Researcher: The target is the uncharacterized protein MJ0290 from Methanocaldococcus jannaschii.

Target sequence: MKCISKQGEIKELIKNGKINDVLQLIEEDTLLLEEIYGFLKSDDIQLKITCLAILGNLYLKGKVQITQLIKHLEEVLLENDKDAILNALLILKEIPEVYQEDLLKRIILKYIGKDIKDCEDDKDKSTLPSVKRDKIMIIFEILKAVKNKELKKTKIMYAANLDWKTFRNYIGYLLDNEFIRKTDGVYTLTPKGELLLEKIEEVFRLIYPDK

Starting minibinder: QSLLEEARSALVEQVRRVKTGEITLDQMYEMEDKIMNLFEELYGDDEEVMEALWRIFKRGVREVERWRRQ

Modelled complex:
């Protein structure tokens, strides 16, 4: 039996997908948790994701306290690694809701660069007008909004005056038919989408000749 | 509910920062998009929550636009 160290053994077990073996080792020697915490800071995204899953599993087994789990989830959620963030959110769904809300509040505050001075909560009851539009008008406004632009979902929703349900349904249709393209959360108009926009504009010119 | 209240508080602060010039309106949109992405991952199937969040954001942008006209 030739083990270099317990750290090397854990890393090799993770690389070979032997997650249950790692869990057993840590249950036998909880000092090995420090190795998992170290790997959570790794630039190796697959190692980080696997260690998040190990940490979540150990929490469910009562071997990791919720405060330690939350600390590490928070650190990962503040990083710019999309895959690590998504996996941290999956683990977040497994903890009691009160802790989920507290952590997400802290994340929201850090996104805006506020260092925890509470702002007063102002319940604004203002409602926005909503007028039903036909499908062609909605499609037109989305395509026009993204023409010669690179927009994220909220800017599209503002420009085309969409509620969430309408945005989700129409953006899905436009993506599926390749009228628009999404890359890293940014939407752009495809050549097929430019052609569609041009044809809609031609139809509108016939219907509304003064415009 | 409690998370929506925190998002509302965050938006009030974002609006204040736009008014003082600490951030631009485009930076406010980017922050809103990050919060929307977070809510979509957690509550995307809950249309009521997502619509409530969107109403909060629209109110904030309307406030900035009204302020700019003064």
């Amino acid at each position: 039996m030739k083990c270099i160290s317990k750290q090397g053994e854990i890393k090799e077990l993770i690389k070979n997908g032997k997650i249950n073996d790692v869990l057993q080792l840590i249950e036998e020697d909880t000092l090995l948790l420090e190795e998992i915490y170290g790997f959570l800071k790794s630039d190796d995204i697959q190692l980080k994701i696997t260690c998040l899953a190990i940490l979540g599993n150990l929490y469910l087994k009562g071997k990791v306290q919720i405060t330690q789990l939350i600390k590490h989830l928070e650190e990962v959620l503040l990083e710019n690694d999309k895959d690590a963030i998504l996996n941290a959110l999956l683990i977040l769904k497994e903890i009691p809701e009160v802790y989920q809300e507290d952590l997400l509040k802290r994340i929201i505050l850090k996104y805006i660069g506020k260092d925890i001075k509470d702002c007063e909560d102002d319940k604004d009851k203002s409602t926005l007008p909503s007028v039903k539009r036909d499908k062609i008008m909605i499609i037109f406004e989305i395509l026009k909004a993204v023409k010669n632009k690179e927009l994220k979902k909220t800017k599209i929703m503002y420009a085309a005056n969409l509620d969430w349900k309408t945005f989700r349904n129409y953006i899905g249709y436009l993506l599926d038919n390749e009228f628009i393209r999404k890359t890293d959360g940014v939407y752009t108009l495809t050549p097929k989408g430019e052609l569609l926009l041009e044809k809609i504009e031609e139809v509108f010119r016939l219907i509304y000749p003064d415009k | 509910q409690s998370l929506l209240e925190e998002a509302r508080s965050a938006l009030v602060e974002q609006v204040r920062r736009v008014k003082t010039g600490e951030i631009t309106l485009d930076q406010m949109y980017e922050m809103e998009d990050k919060i929307m992405n977070l809510f979509e991952e957690l509550y995307g199937d809950d249309e009521e929550v997502m619509e409530a969040l969107w109403r909060i954001f629209k109110r904030g942008v309307r406030e900035v636009e009204r302020w700019r006209r003064q």

Modeller: All structures and binding outcomes here are computed predictions, not measurements.

Researcher: What comes of changing the binder's Trp54 to Thr, Arg59 to His and Val61 to Ile?

Modeller: The design ranks level with the start, which remains the running best. In helix 3, Trp54 lies against target Thr154, Met157 and Tyr158 and hydrogen-bonds to the Leu162 backbone; the smaller Thr keeps only Met157. His59 trades target Asp124 for Glu120 and Asp122, while Ile61 still meets Tyr158. New helix 1 contacts may offset the losses.

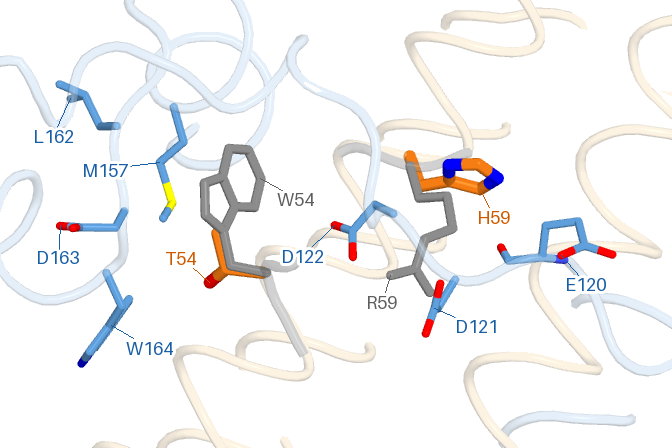
Trp54 to Thr and Arg59 to His near target Met157, Glu120 and Asp122, with old side chains gray, new ones orange and target residues blue. The close-ups each come from a single predicted structure, whose polar contacts are dashed; the text counts only contacts that most of the models share.

Researcher: And Met31 to Tyr, Asp45 to Tyr and Trp54 to His?

Modeller: That ranks far worse than the start. No reliable pose emerges, so the new contacts are unknown. Previously, Met31 in helix 2 rested on target Ile112, and the loop's Asp45 grazed target Arg168. Since the Thr54 design held level, losing tryptophan alone seems an insufficient explanation.

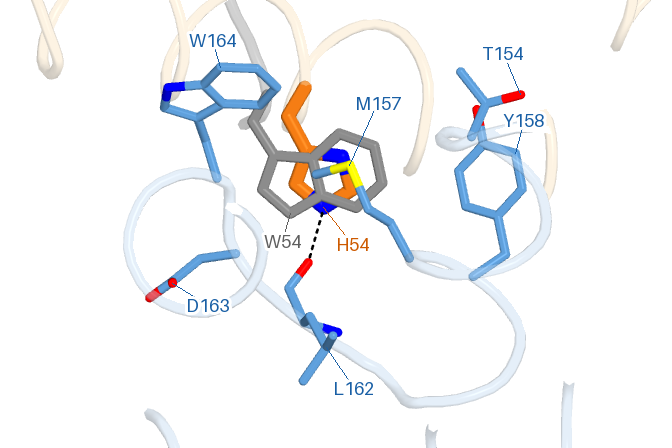
Trp54 to His, with target Thr154, Met157, Tyr158 and Leu162.

Researcher: How about Ser2 to Tyr with Tyr29 to Glu?

Modeller: Computed binding is about unchanged. In helix 2, Glu29 replaces packing against target Lys155 with a salt bridge, retains Tyr158 and reaches Lys125. In helix 1, Tyr2 loses serine's hydrogen bond to target Lys105, so gain and loss may cancel.

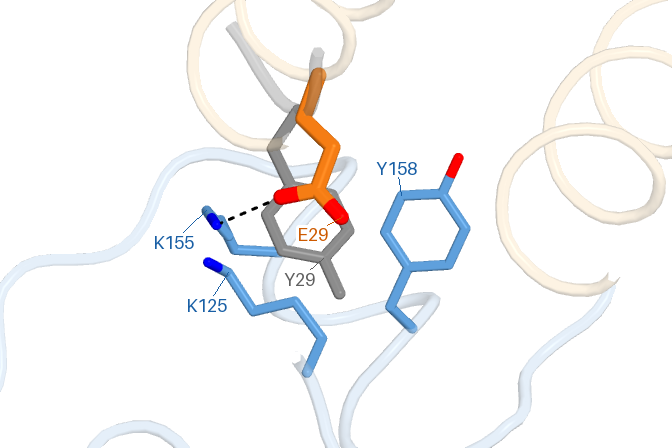
Tyr29 to Glu beside target Lys125, Lys155 and Tyr158.

Researcher: What do Asp26 to Gln and Glu41 to Gln do?

Modeller: They score on a par with the start. Both remove a charge from helix 2. Gln26 hydrogen-bonds to target Lys155 in place of a salt bridge. Gln41 preserves the packing against target Leu86 and Leu89 and the backbone hydrogen bond to Lys93, neither of which requires an acid.

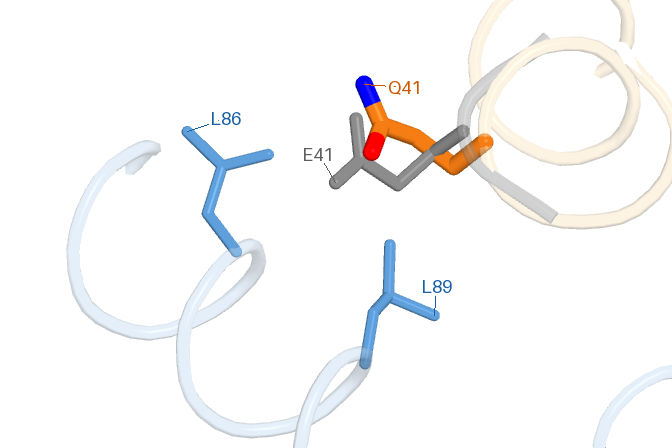
Glu41 to Gln beside target Leu86 and Leu89.

Researcher: And Asp33 to Glu with Glu47 to Met?

Modeller: This pair outperforms the start in silico and becomes the running best. Asp33, in helix 2, simply rested against target Lys152 and Thr154. Glutamate, one carbon longer, forms a salt bridge with target Lys153 and hydrogen-bonds to Thr154's backbone and side chain. In helix 3, Glu47 touched only target Lys165, whereas the flexible, nonpolar Met also covers Trp164 and Arg168. Either substitution could account for the gain.

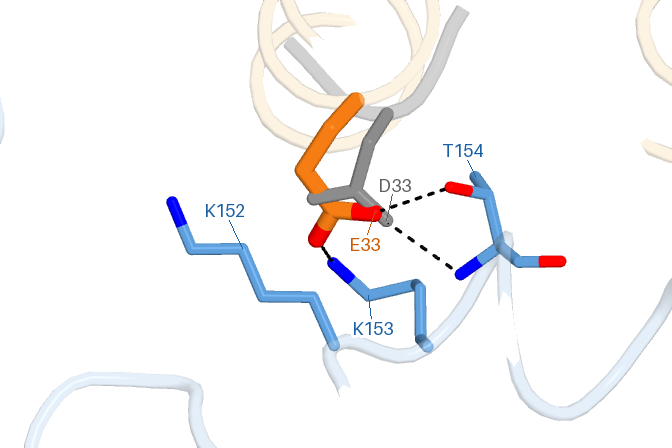
Asp33 to Glu with target Lys152, Lys153 and Thr154.

Researcher: From there, what about Tyr29 to Phe, Glu32 to Ser and Lys58 to Arg?

Modeller: Computed binding goes up, and all three carry forward. Phe29, lacking the hydroxyl, adds target Thr154 to its contacts with Lys155 and Tyr158. Ser32 gives up a hydrogen bond to that tyrosine, but Arg58 lies against it where lysine only brushed it. The binder's Arg62 also gains target Tyr158 and Asn161. Better packing around the ring may be the reason.

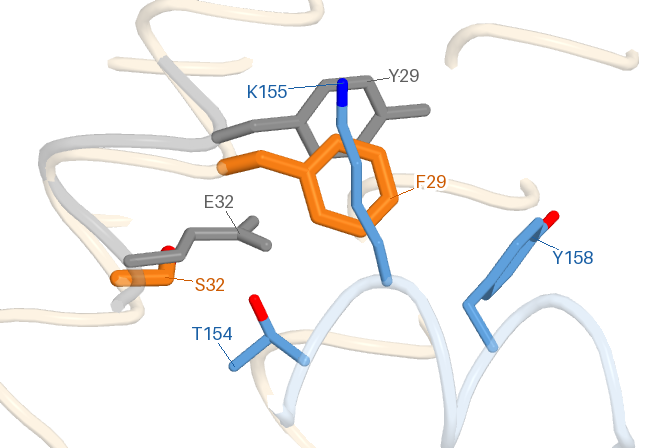
Tyr29 to Phe and Glu32 to Ser near target Thr154, Lys155 and Tyr158.

Researcher: What follows from Ala10 to Trp, Glu41 to Asn and Glu65 to Val?

Modeller: The design scores below the running best. Trp10, in helix 1, adds a hydrogen bond to the backbone of target Ile112, but the pose shifts. The shorter Asn41 scarcely reaches target Leu89 and Lys93, and Val65 in helix 3 cannot make glutamate's hydrogen bond to target Tyr158. Those losses or the added bulk could be responsible.

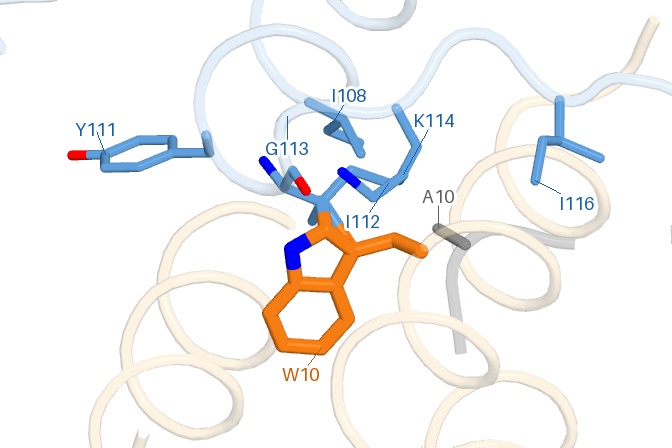
Ala10 to Trp near target Ile108, Tyr111 and Ile112.

Researcher: And Met36 to Leu with Val61 to Leu?

Modeller: Predicted affinity hardly moves, so neither is kept. Leu36 in helix 2 holds target Trp164 and adds Lys153. Leu61 stays on target Tyr158, though the binder's Arg58 leaves it. Both sites seem to accept another aliphatic side chain.

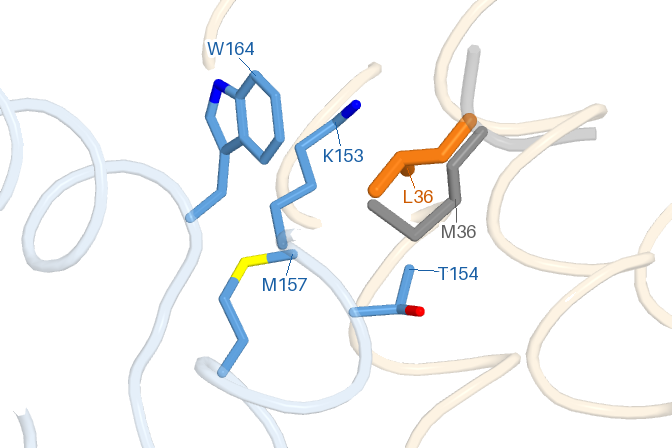
Met36 to Leu among target Lys153, Thr154, Met157 and Trp164.

Researcher: How do Glu51 to Trp and Arg59 to Asn fare?

Modeller: Together they are expected to reduce affinity, and are dropped. Despite the nearby negative charge of target Asp163, Glu51 in helix 3 hydrogen-bonds to the backbone of target Trp164 and Lys165. Tryptophan cannot accept those bonds and makes only glancing contact. Asn59 also loses arginine's salt bridge to target Asp122, so the blame may be shared.

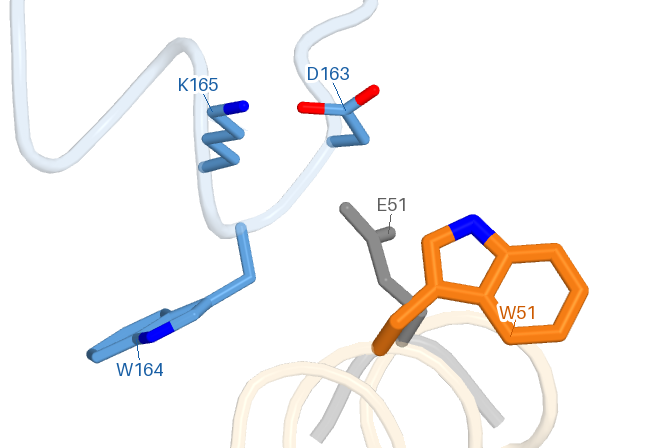
Glu51 to Trp beside target Asp163, Trp164 and Lys165.

Researcher: What about Ala10 to Met and Gly44 to Asp?

Modeller: The design ranks alongside the running best without replacing it. Met10 reaches target Ile108 as well as Ile112, while Asp44 loses the loop's backbone hydrogen bond to target Arg168. Despite their opposite charges, the aspartate and arginine form no lasting pair.

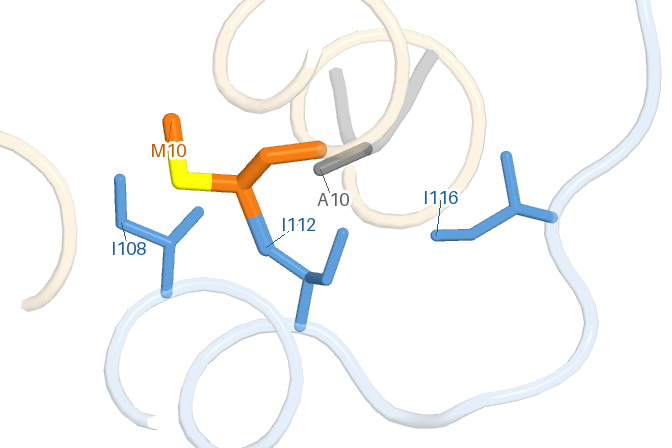
Ala10 to Met near target Ile108, Ile112 and Ile116.

Researcher: And Leu11 to Thr, Met36 to Leu and Gly44 to Pro?

Modeller: They make no clear difference in silico. Thr11 in helix 1 just grazes target Ile112, where leucine had no stable contact, and Leu36 again meets target Lys153 and Trp164. Pro44 keeps the bond to target Arg168, which comes from the binder's backbone and so need not depend on glycine.

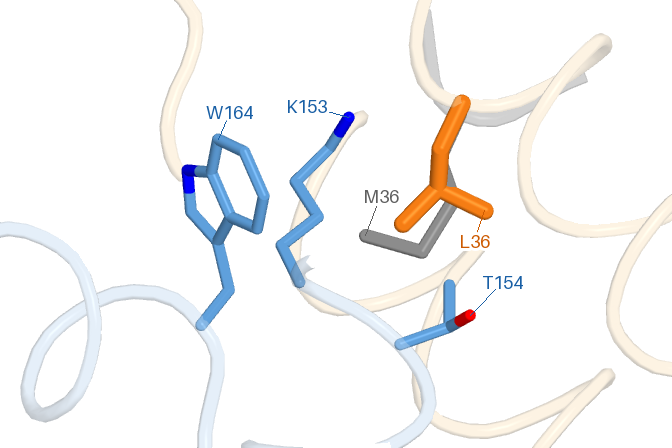
Met36 to Leu with target Lys153, Thr154 and Trp164.

Researcher: What happens with Gln1 to Ile, Arg59 to Lys and Arg62 to Thr?

Modeller: Computed binding holds steady, and the running best stands. Ile1 loses a faint touch on target Lys105. Lys59 swaps the salt bridge with target Asp122 for a hydrogen bond to its backbone. The short Thr62 leaves target Tyr158 and Asn161 for Ser126, suggesting that Arg62's contacts are replaceable.

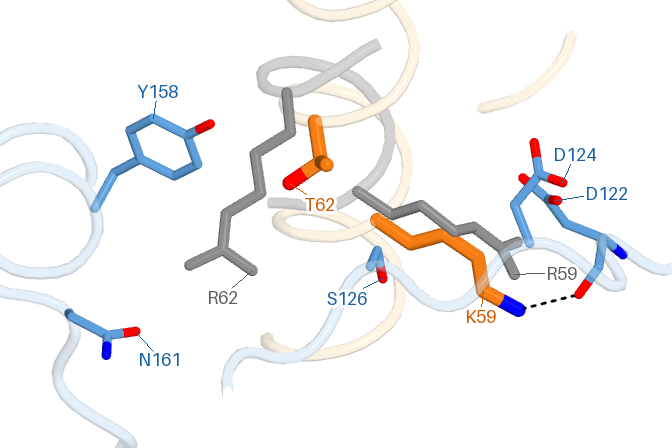
Arg59 to Lys and Arg62 to Thr near target Asp122, Ser126, Tyr158 and Asn161.

Researcher: How about Ala10 to Gly, Arg17 to Asp and Gly44 to Trp?

Modeller: This design underperforms the running best in silico. The pose shifts, Gly10 nearly loses target Ile112, and Asp17 lacks arginine's hydrogen bond to that residue's backbone. Trp44 retains the backbone bond to target Arg168. Glycine may also loosen helix 1, but no single cause is isolated.

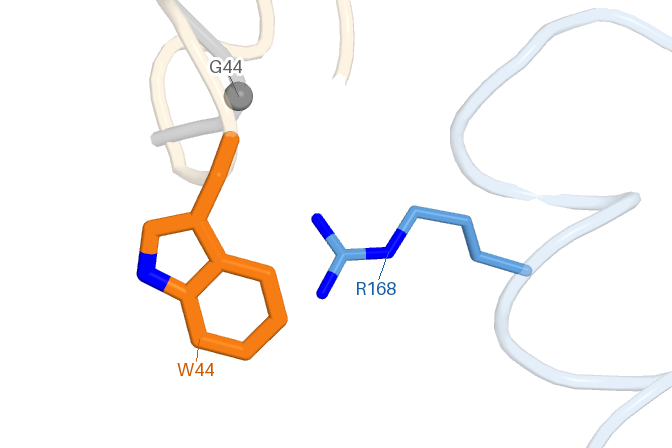
Gly44 to Trp beside target Arg168.

Researcher: And Gln1 to Lys with Leu42 to Trp?

Modeller: It scores about the same as the running best and is set aside. Lys1 finds no steady partner. At the end of helix 2, Trp42 keeps leucine's contacts with target Lys93 and Leu104 and adds Leu89, Leu92 and Gln100. However, the pose shifts and the binder's Glu40 loses its salt bridge to target Lys153, perhaps cancelling the extra packing.

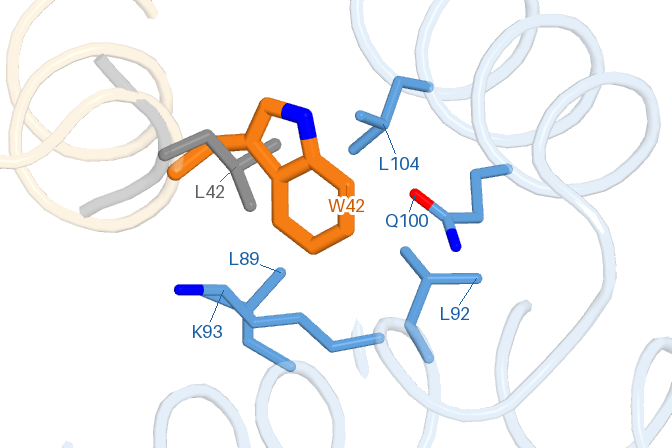
Leu42 to Trp among target Leu89, Leu92, Lys93, Gln100 and Leu104.

Researcher: What of Leu11 to Thr, Lys34 to Glu and Phe57 to Leu?

Modeller: The design ranks slightly better and becomes the running best. None of the new side chains holds a target contact. Glu34 in helix 2 gives up lysine's contacts with target Asn80 and Tyr111, and Leu57 in helix 3 loses a marginal one with Thr154. The benefit may be indirect, since binder Glu33 gains packing against target Lys153, and binder Met36 against Thr154 and Met157.

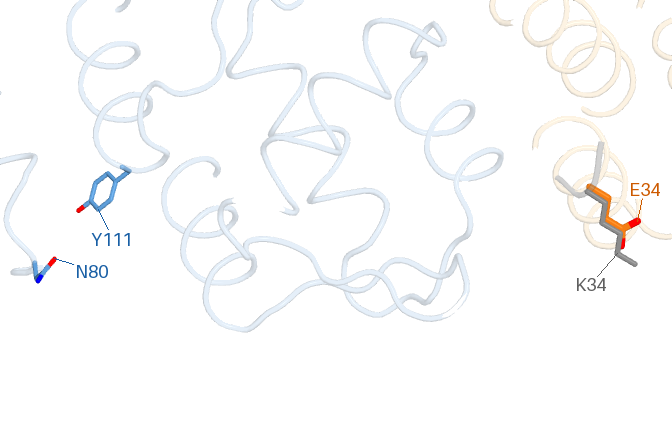
Lys34 to Glu near target Asn80 and Tyr111.

Researcher: Which design is best overall?

Modeller: That one, which ranks far better than the start and has a confidently predicted interface. It carries Leu11 to Thr, Tyr29 to Phe, Glu32 to Ser, Asp33 to Glu, Lys34 to Glu, Glu47 to Met, Phe57 to Leu and Lys58 to Arg.

Final sequence: QSLLEEARSATVEQVRRVKTGEITLDQMFEMSEEIMNLFEELYGDDMEVMEALWRILRRGVREVERWRRQ

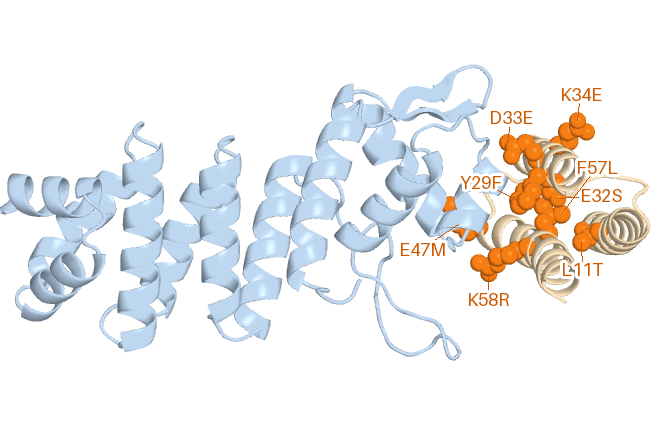
The final complex, with the target pale blue, the binder pale orange and side chains that differ from the start as orange spheres.

Researcher: So what does this target want from a binder?

Modeller: The predictions favor helices 2 and 3 set against the target's stretch from Lys152 to Arg168. Acids at binder positions 26, 30, 33 and 40 pair with target Lys152, Lys153 and Lys155, with glutamate supplying reach at 33. Nonpolar side chains at 36, 47 and 50 cover target Trp164. Binder Phe29, Trp54, Arg58 and an aliphatic residue at 61 surround target Tyr158, while binder Glu51 accepts hydrogen bonds from the target's backbone.

They disfavor combinations that remove Glu51's bonds, shorten Glu41 and Glu65, or strip helix 1 of its hold on target Ile112, and especially tyrosines at 31 and 45 with His54. Extra bulk at 10 or 42 adds contacts without a predicted gain. Because the substitutions come in groups, each single-position preference remains an inference.